# Shaping a Nanobody Against an Aspergillus Ecp2 Domain

The binder in this example covers one face of a helix in an Ecp2 effector domain-containing protein from Aspergillus, along with part of a nearby strand. The surface offers a tyrosine ring, several aliphatic side chains and the positive charges of a lysine and an arginine.

Target sequence: MRLSLITLFAAPFAAMTSAHTVNCWGKALHPEKNDLETIIRYVNKRIAIAKEAGTWINEVIHPNSCVYIACVKDLAISVRACNIGKQTIRPSLQNVANTMNVILNDCTEEYDGKKVSGGVVDHPDGYQLIVQEDDTCKY

Starting nanobody (VHH) sequence: EVQLVESGGGLVQAGESLRLSCAASGSIANADYVGWYRQPPGKQREGVAAILIFGPKQYAESVKGRFAISKANAKNTVYLQMNSLRPEDTAVYYCKVDYDDVDYWGQGTQVTVSS

This is the structural model for those sequences.
Amino acid sequence: MRLSLITLFAAPFAAMTSAHTVNCWGKALHPEKNDLETIIRYVNKRIAIAKEAGTWINEVIHPNSCVYIACVKDLAISVRACNIGKQTIRPSLQNVANTMNVILNDCTEEYDGKKVSGGVVDHPDGYQLIVQEDDTCKY
Amino acid sequence: EVQLVESGGGLVQAGESLRLSCAASGSIANADYVGWYRQPPGKQREGVAAILIFGPKQYAESVKGRFAISKANAKNTVYLQMNSLRPEDTAVYYCKVDYDDVDYWGQGTQVTVSS
Repeated sequence: MRLSLITLFAAPFAAMTSAHTVNCWGKALHPEKNDLETIIRYVNKRIAIAKEAGTWINEVIHPNSCVYIACVKDLAISVRACNIGKQTIRPSLQNVANTMNVILNDCTEEYDGKKVSGGVVDHPDGYQLIVQEDDTCKY
Repeated sequence: EVQLVESGGGLVQAGESLRLSCAASGSIANADYVGWYRQPPGKQREGVAAILIFGPKQYAESVKGRFAISKANAKNTVYLQMNSLRPEDTAVYYCKVDYDDVDYWGQGTQVTVSS
């Protein structure tokens, strides 16, 4: 029956598109958990202020490029979203903030007497989120 | 305790410009954000423009291209340049500065735009 074929396409497609992959090591360089929490608070403020002004924020990420989601002077942490695909993507800042919380929830650990939280998420919407120690931020 | 004092409001004709100023009694260089809000007659207070510690300046859709927020850290002052004013811009305008989740508000300045 042709309804069975439609069901097959829906089930495999839905499962493939909802998965993300988390890697808590490698590129993370052990940013402090408290700094990631501060970044998430600032990003949430950006979202709230946009909502108070009746707008929303999308991050425009061109193919083979990265954008800084947050790179705040004096925090020694950065958050980037990178598009390794062939088409421009426009995830909402809320979607990206949810992905930062994946790192906070899944990648918090003890390192050298401190709580650290960093890593990489390959998001099904086509971006790679990178949370890492970074002392080069100027903003 | 930071005090904020707005100035520059008044009565203007549609199409004219005004520049609002907000003088802070403390440093705004390290504020988490500075912003302008407005309350039109009979309506809820709404966001107009903001500068946050990172990211692009944020504007309400209705004011994009007409209003510009800026700050002068050396003068501890936030500005709102309002060009091409319309009657629907009539409101009390408030500045707000946030330090570590503590909001400071000015008392507001009236802007009235007549036809």

Numbering runs sequentially along each chain and follows no antibody scheme. At the outset, the binder's CDR2 loop lies across target Y42, R46 and I49, while binder D32, D98 and D101 form salt bridges with target K45. Every structure and outcome here is computed, and none is measured. Each mutant is made from, and compared with, the best design so far, called the parent.

## Mutant 1: Y33→V and D98→Y

Binder Y33, in CDR1, rests against target I49, and D98, in CDR3, pairs with target K45. The double mutation is predicted to be strongly destabilizing for binding. The mutant cannot be placed reliably on the target, and the parent stays. Losing either the ring or the charge could be responsible.

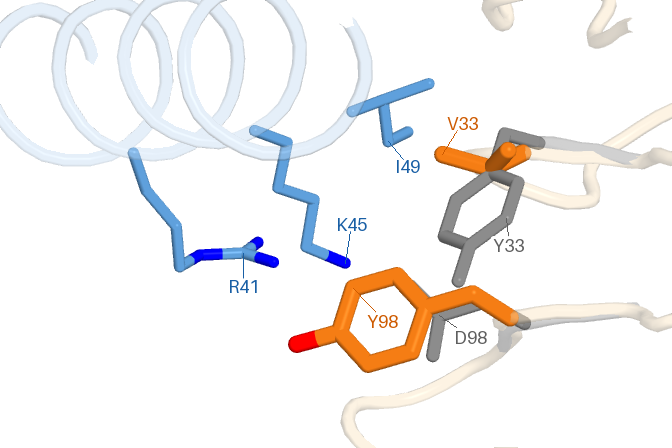
Y33→V and D98→Y are laid onto the parent's pose near target R41, K45 and I49, with old side chains gray, new ones orange and target residues blue. Here and below, any dashes link polar atoms that lie close in one sampled model; the text follows the consensus of the predictions, so the two can differ.

## Mutant 2: G55→T and D98→F

Binder G55, in CDR2, grazes target R46, while D98 forms its salt bridge with target K45. As modelled, this pair is a large loss for binding and is discarded. No dependable complex emerges. Both mutants so far replace D98 with an aromatic residue, which suggests that its charge matters, but neither isolates that mutation.

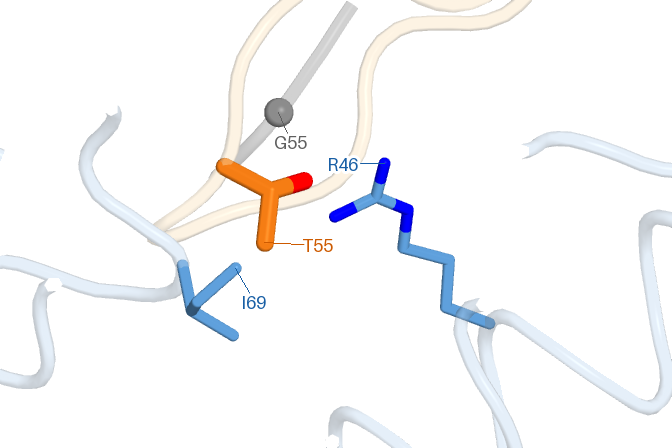
G55→T is shown with target R46 and I69.

## Mutant 3: P56→N

Binder P56, in CDR2, makes only marginal contact with target R46. Predicted affinity after P56→N is essentially unchanged, so the parent stays. The asparagine lies against target Y42 and hydrogen-bonds to it, but binder I53 leaves that ring, and binder F54 loses target V43 and A70. Gains and losses appear to cancel.

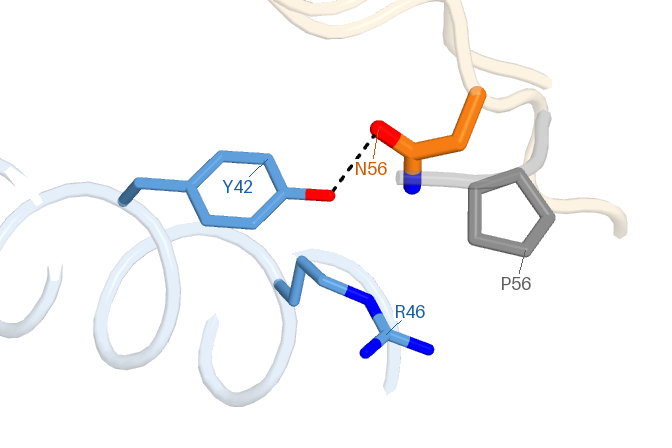
P56→N is shown near target Y42 and R46, with the parent laid onto the new pose.

## Mutant 4: F54→Y and P56→N

Binder F54, in CDR2, contacts target Y42, V43, R46, A70 and V72, while P56 skims target R46. The computed effect on binding is positive, and both mutations enter the new parent.

Y54 settles against target Y42 and V72, N56 meets target R46, and binder L52 reaches target Y42. Since P56→N alone is neutral, the added hydroxyl probably supplies the gain, at least alongside N56. It has no evident hydrogen-bond partner on the target, so the mechanism is unclear.

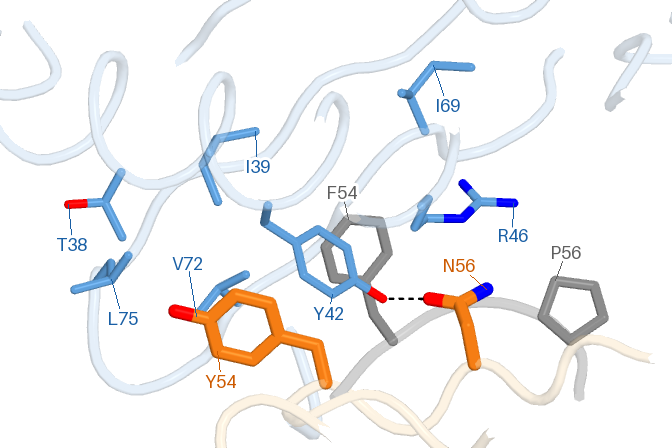
F54→Y and P56→N appear among target residues including Y42, R46, I69 and V72.

## Mutant 5: Y59→D

Binder Y59, at the end of CDR2, just brushes target T55. After Y59→D, the binder is expected to show a large loss in affinity relative to the parent, which is retained. Its position on the target becomes uncertain. So faint a contact does not explain the result, although the new negative charge may be poorly accommodated here.

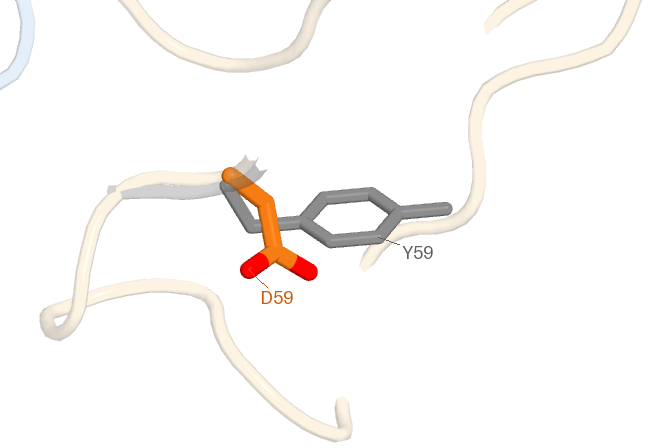
Y59→D is laid onto the parent's pose, with no target residue near enough to draw.

## Mutant 6: D32→N and Y33→L

In CDR1, binder D32 pairs with target K45, and Y33 lies against target K45 and I49. If both mutations are introduced, the predicted verdict is severe impairment. No credible binding mode remains, and neither is kept. Asparagine removes a charge and leucine a flat ring, so either could loosen the hold on the helix.

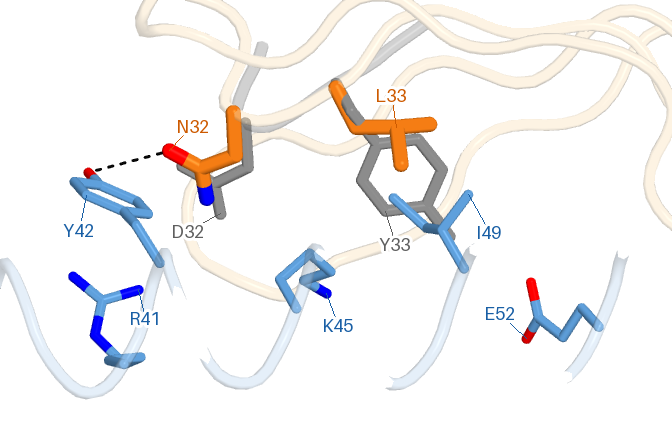
D32→N and Y33→L are shown with target R41, Y42, K45, I49 and E52.

## Mutant 7: Y54→R

Binder Y54 sits against target Y42 and V72. Replacing it with arginine is computed to be highly destabilizing for binding, and the parent stands. The mutant has no well-defined placement. A flexible, charged side chain probably suits this largely nonpolar patch poorly, especially near a helix that is already rich in positive charge.

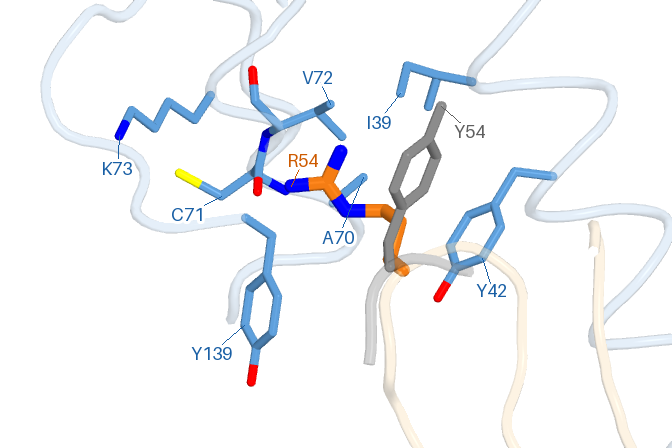
Y54→R is laid onto the parent's pose near target residues including Y42, A70, V72 and K73.

## Mutant 8: A50→L

Binder A50, at the start of CDR2, touches target I49. On the modelled evidence, A50→L is a gain for binding, and this mutant becomes the parent.

The leucine contacts target T55, and the whole binder shifts. Its framework residues Y37 and G47 move from target E52 to A53, with G47 making a backbone hydrogen bond there, and binder N56 gains contact with target Y42. The larger side chain seems to reseat the binder at the end of the helix, so the benefit may be spread over several contacts.

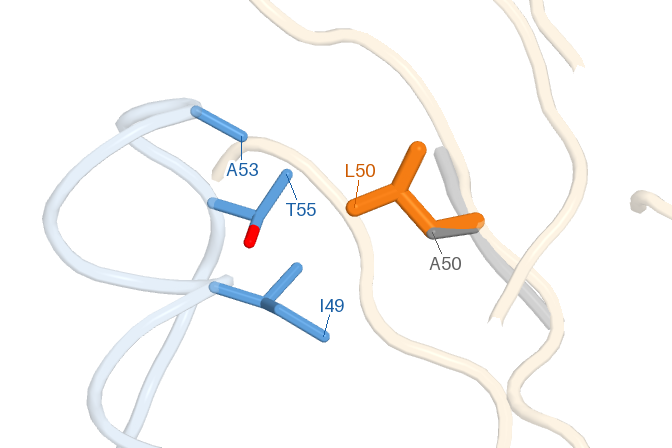
A50→L is shown near target I49, A53 and T55, with the earlier binder laid onto the new pose.

## Mutant 9: Y33→V and G55→R

Binder Y33 covers target I49, while G55 lies at the fringe of target Y42 and Y139. Predicted affinity after these mutations is sharply reduced, and both are dropped. No trustworthy arrangement is found. Valine may be too short to replace the ring, or arginine may disturb a turn that relies on glycine's flexibility.

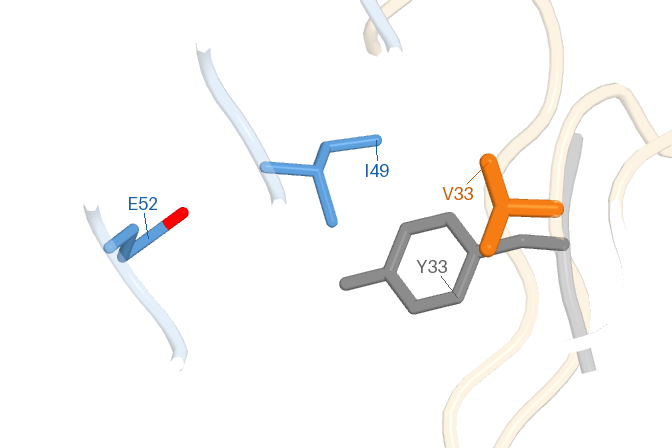
Y33→V is shown with target I49 and E52.

## Mutant 10: I53→R and Y59→N

In CDR2, binder I53 leans on target Y42, and Y59 now shares a backbone hydrogen bond with target W56. The predicted effect on binding is about neutral, so the parent stays.

R53 keeps little contact with target Y42, although binder Y54 gains a backbone hydrogen bond to that residue. N59 preserves the bond to target W56, plausibly because it does not involve the side chain. Binder K64 also meets target W56 but approaches the like charge of target R90, which may offset any benefit.

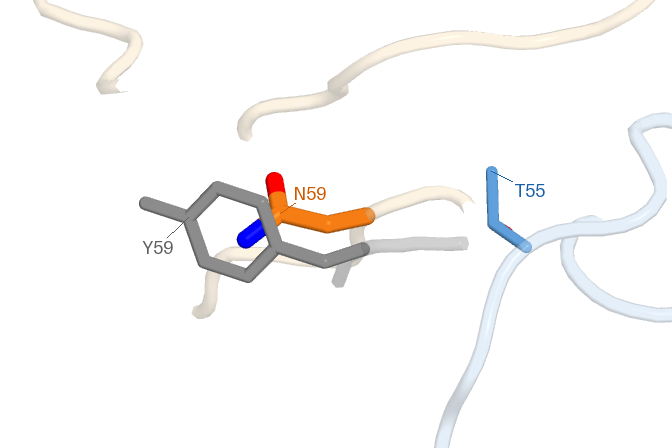
Y59→N is shown with target T55.

## Mutant 11: Y33→I

Binder Y33, which contacts target I49, is here mutated alone. After Y33→I, the binder is expected to lose much of the parent's affinity, so tyrosine stays. The complex cannot be modelled with confidence. Hydrophobicity alone appears insufficient at this position, and the reach or flat face of tyrosine may be what counts.

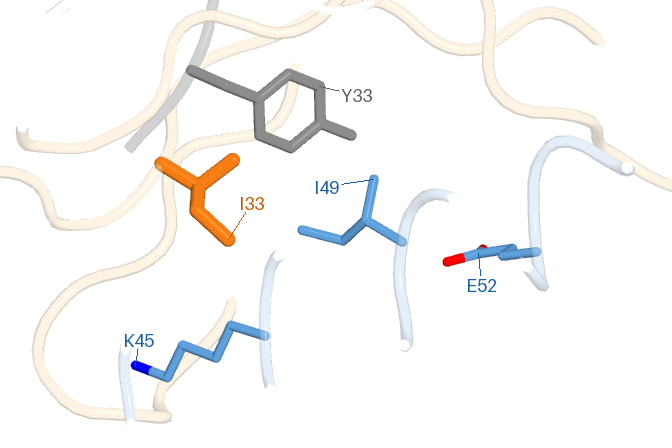
Y33→I is shown with target K45, I49 and E52.

## Mutant 12: Y54→F

This mutation removes the hydroxyl from binder Y54, which adjoins target Y42 and V72. If it is introduced, the computed verdict is major impairment, and the parent is kept. No reliable pose survives. Phenylalanine is accommodated in the starting design, so the preference for tyrosine may depend on the mutations adopted since. The contacts do not explain the size of the loss.

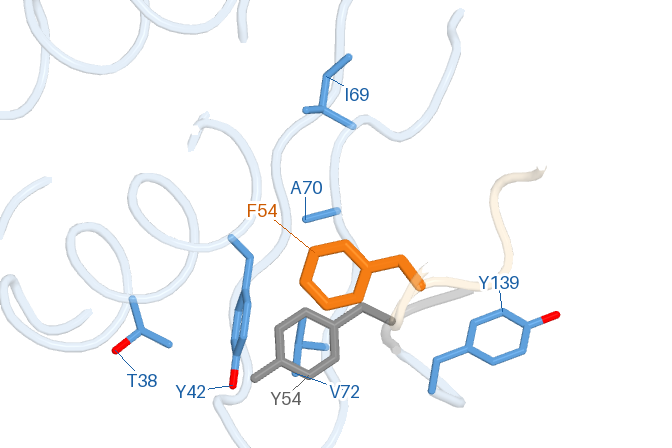
Y54→F appears among target residues including Y42, V72 and Y139.

## Mutant 13: N56→W

Binder N56 lies against target Y42 and R46 and hydrogen-bonds to Y42 and to the backbone of target Y68 and I69. Tryptophan here is predicted to be strongly destabilizing for binding and is not adopted.

The large ring touches target Y42, V43, R46, I69 and A70, but keeps only the hydrogen bond to I69. Binder L52 also loses target Y42, and binder Q58 loses its bond to the backbone of target R46. Broader contact apparently cannot repay the loss of well-placed polar interactions.

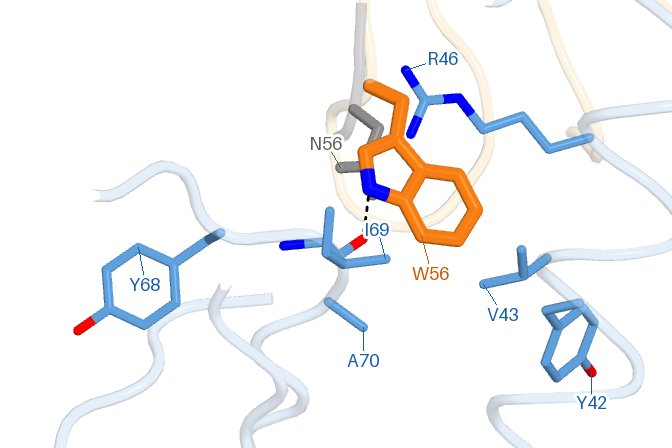
N56→W is shown with target Y42, V43, R46, Y68, I69 and A70.

## Mutant 14: L52→F

Binder L52, in CDR2, spans target Y42, R46 and I49 on successive turns of the helix. As modelled, L52→F is a gain for binding, and it joins the parent.

Phenylalanine meets the same residues, probably filling the space between them more fully. Around it, binder Y33 regains contact with target K45, binder D98 again pairs with that lysine, and binder Q58 exchanges its bond to the backbone of target R46 for one to target T55.

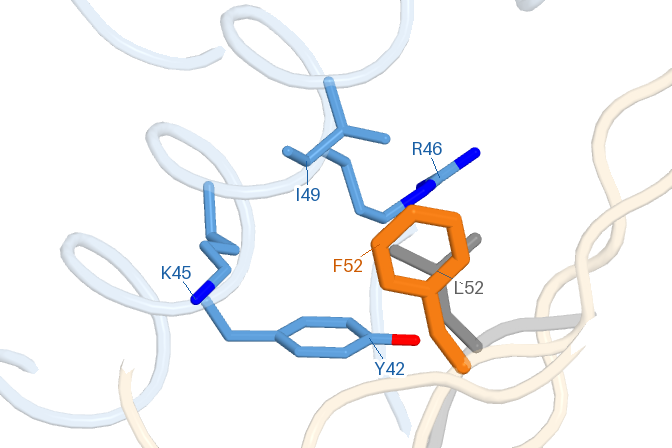
L52→F is shown with target Y42, K45, R46 and I49.

## Mutant 15: Y54→I

Binder Y54 still rests on target Y42 and V72. Computed affinity after Y54→I is greatly reduced, and the parent stands. The mutant finds no convincing position. With arginine and phenylalanine also disfavored, the site seems to require the particular combination of ring and hydroxyl.

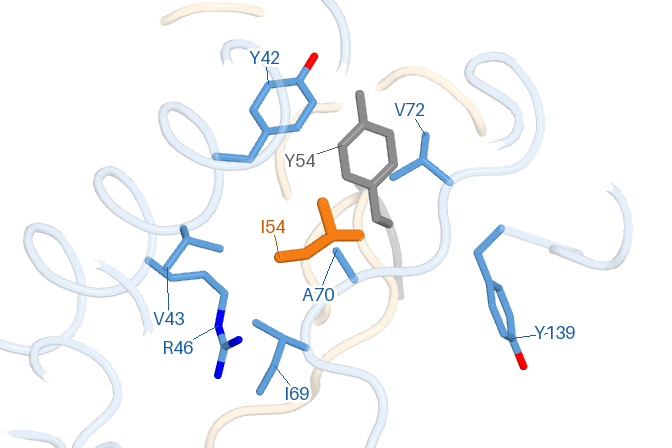
Y54→I appears among target residues including Y42, R46 and V72.

## Mutant 16: Q58→D

Binder Q58, in CDR2, hydrogen-bonds to target R46 and T55 and touches target I57. The predicted effect of Q58→D is roughly neutral, and glutamine is retained. Aspartate forms a salt bridge with target R46 but gives up the other partners, and binder L50 loses target T55. The new ion pair appears only to replace what is lost.

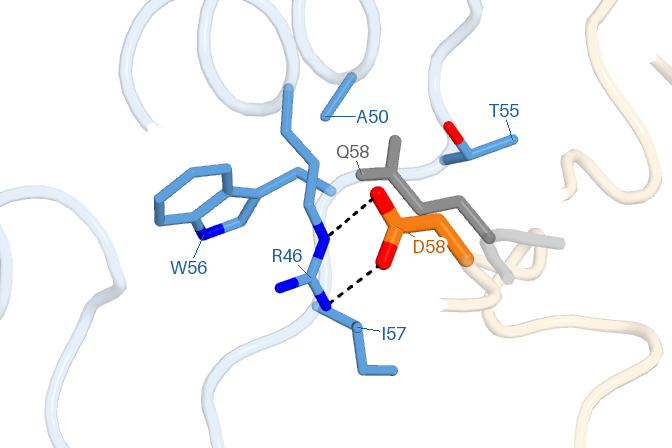
Q58→D is shown with target R46, A50, T55, W56 and I57.

## Mutant 17: D100→N

Binder D100, in CDR3, scarcely reaches target K45. After D100→N, the binder is expected to show near parity in affinity with the parent, which stays. Asparagine is similarly peripheral. This aspartate forms no salt bridge with the target, which probably explains why its charge is dispensable.

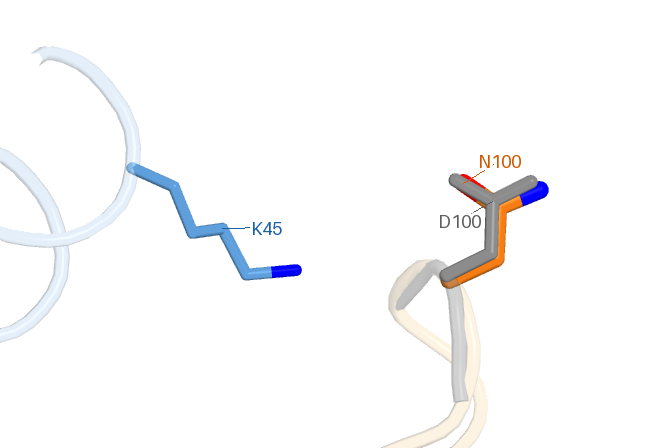
D100→N is shown with target K45.

## Mutant 18: F52→M and I53→S

Binder F52 covers target Y42, R46 and I49, and I53 adjoins target Y42. With both mutations introduced, the predicted verdict is severe impairment, and neither is carried forward. No dependable binding mode is obtained. The pair likely removes too much nonpolar surface from around target Y42, though the individual effects cannot be separated.

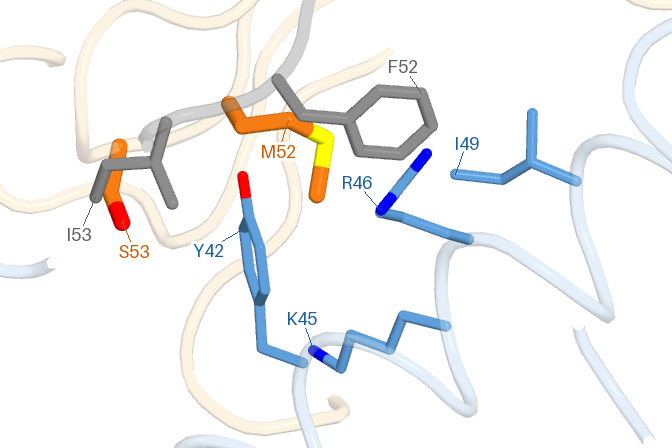
F52→M and I53→S are shown with target Y42, K45, R46 and I49.

## What this target wants from a binder

The best design is mutant 14, which carries A50→L, L52→F, F54→Y and P56→N, all in CDR2. It is predicted to bind far better than the starting nanobody, and its interface is modelled with confidence.

Final sequence: EVQLVESGGGLVQAGESLRLSCAASGSIANADYVGWYRQPPGKQREGVALIFIYGNKQYAESVKGRFAISKANAKNTVYLQMNSLRPEDTAVYYCKVDYDDVDYWGQGTQVTVSS

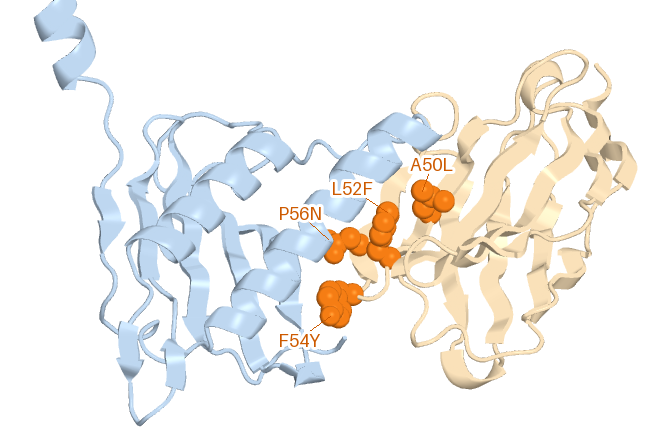
The final complex shows the target in pale blue and the binder in pale orange, with side chains that differ from the start as orange spheres.

The predictions favor aromatic side chains along the target helix: binder Y33 against target K45 and I49, binder F52 across target Y42, R46 and I49, and specifically tyrosine at binder position 54, against target Y42 and V72. They also favor leucine over alanine at binder position 50, beside target T55, and a compact hydrogen-bonding residue at binder position 56. Binder D32, D98 and D101 complement target K45 and appear worth preserving, although none is tested alone.

There seems to be latitude at binder positions 58 and 100, and for I53→R combined with Y59→N. The predictions disfavor aliphatic replacements for binder Y33 or Y54, arginine or a return to phenylalanine at 54, tryptophan at 56 and aspartate at 59.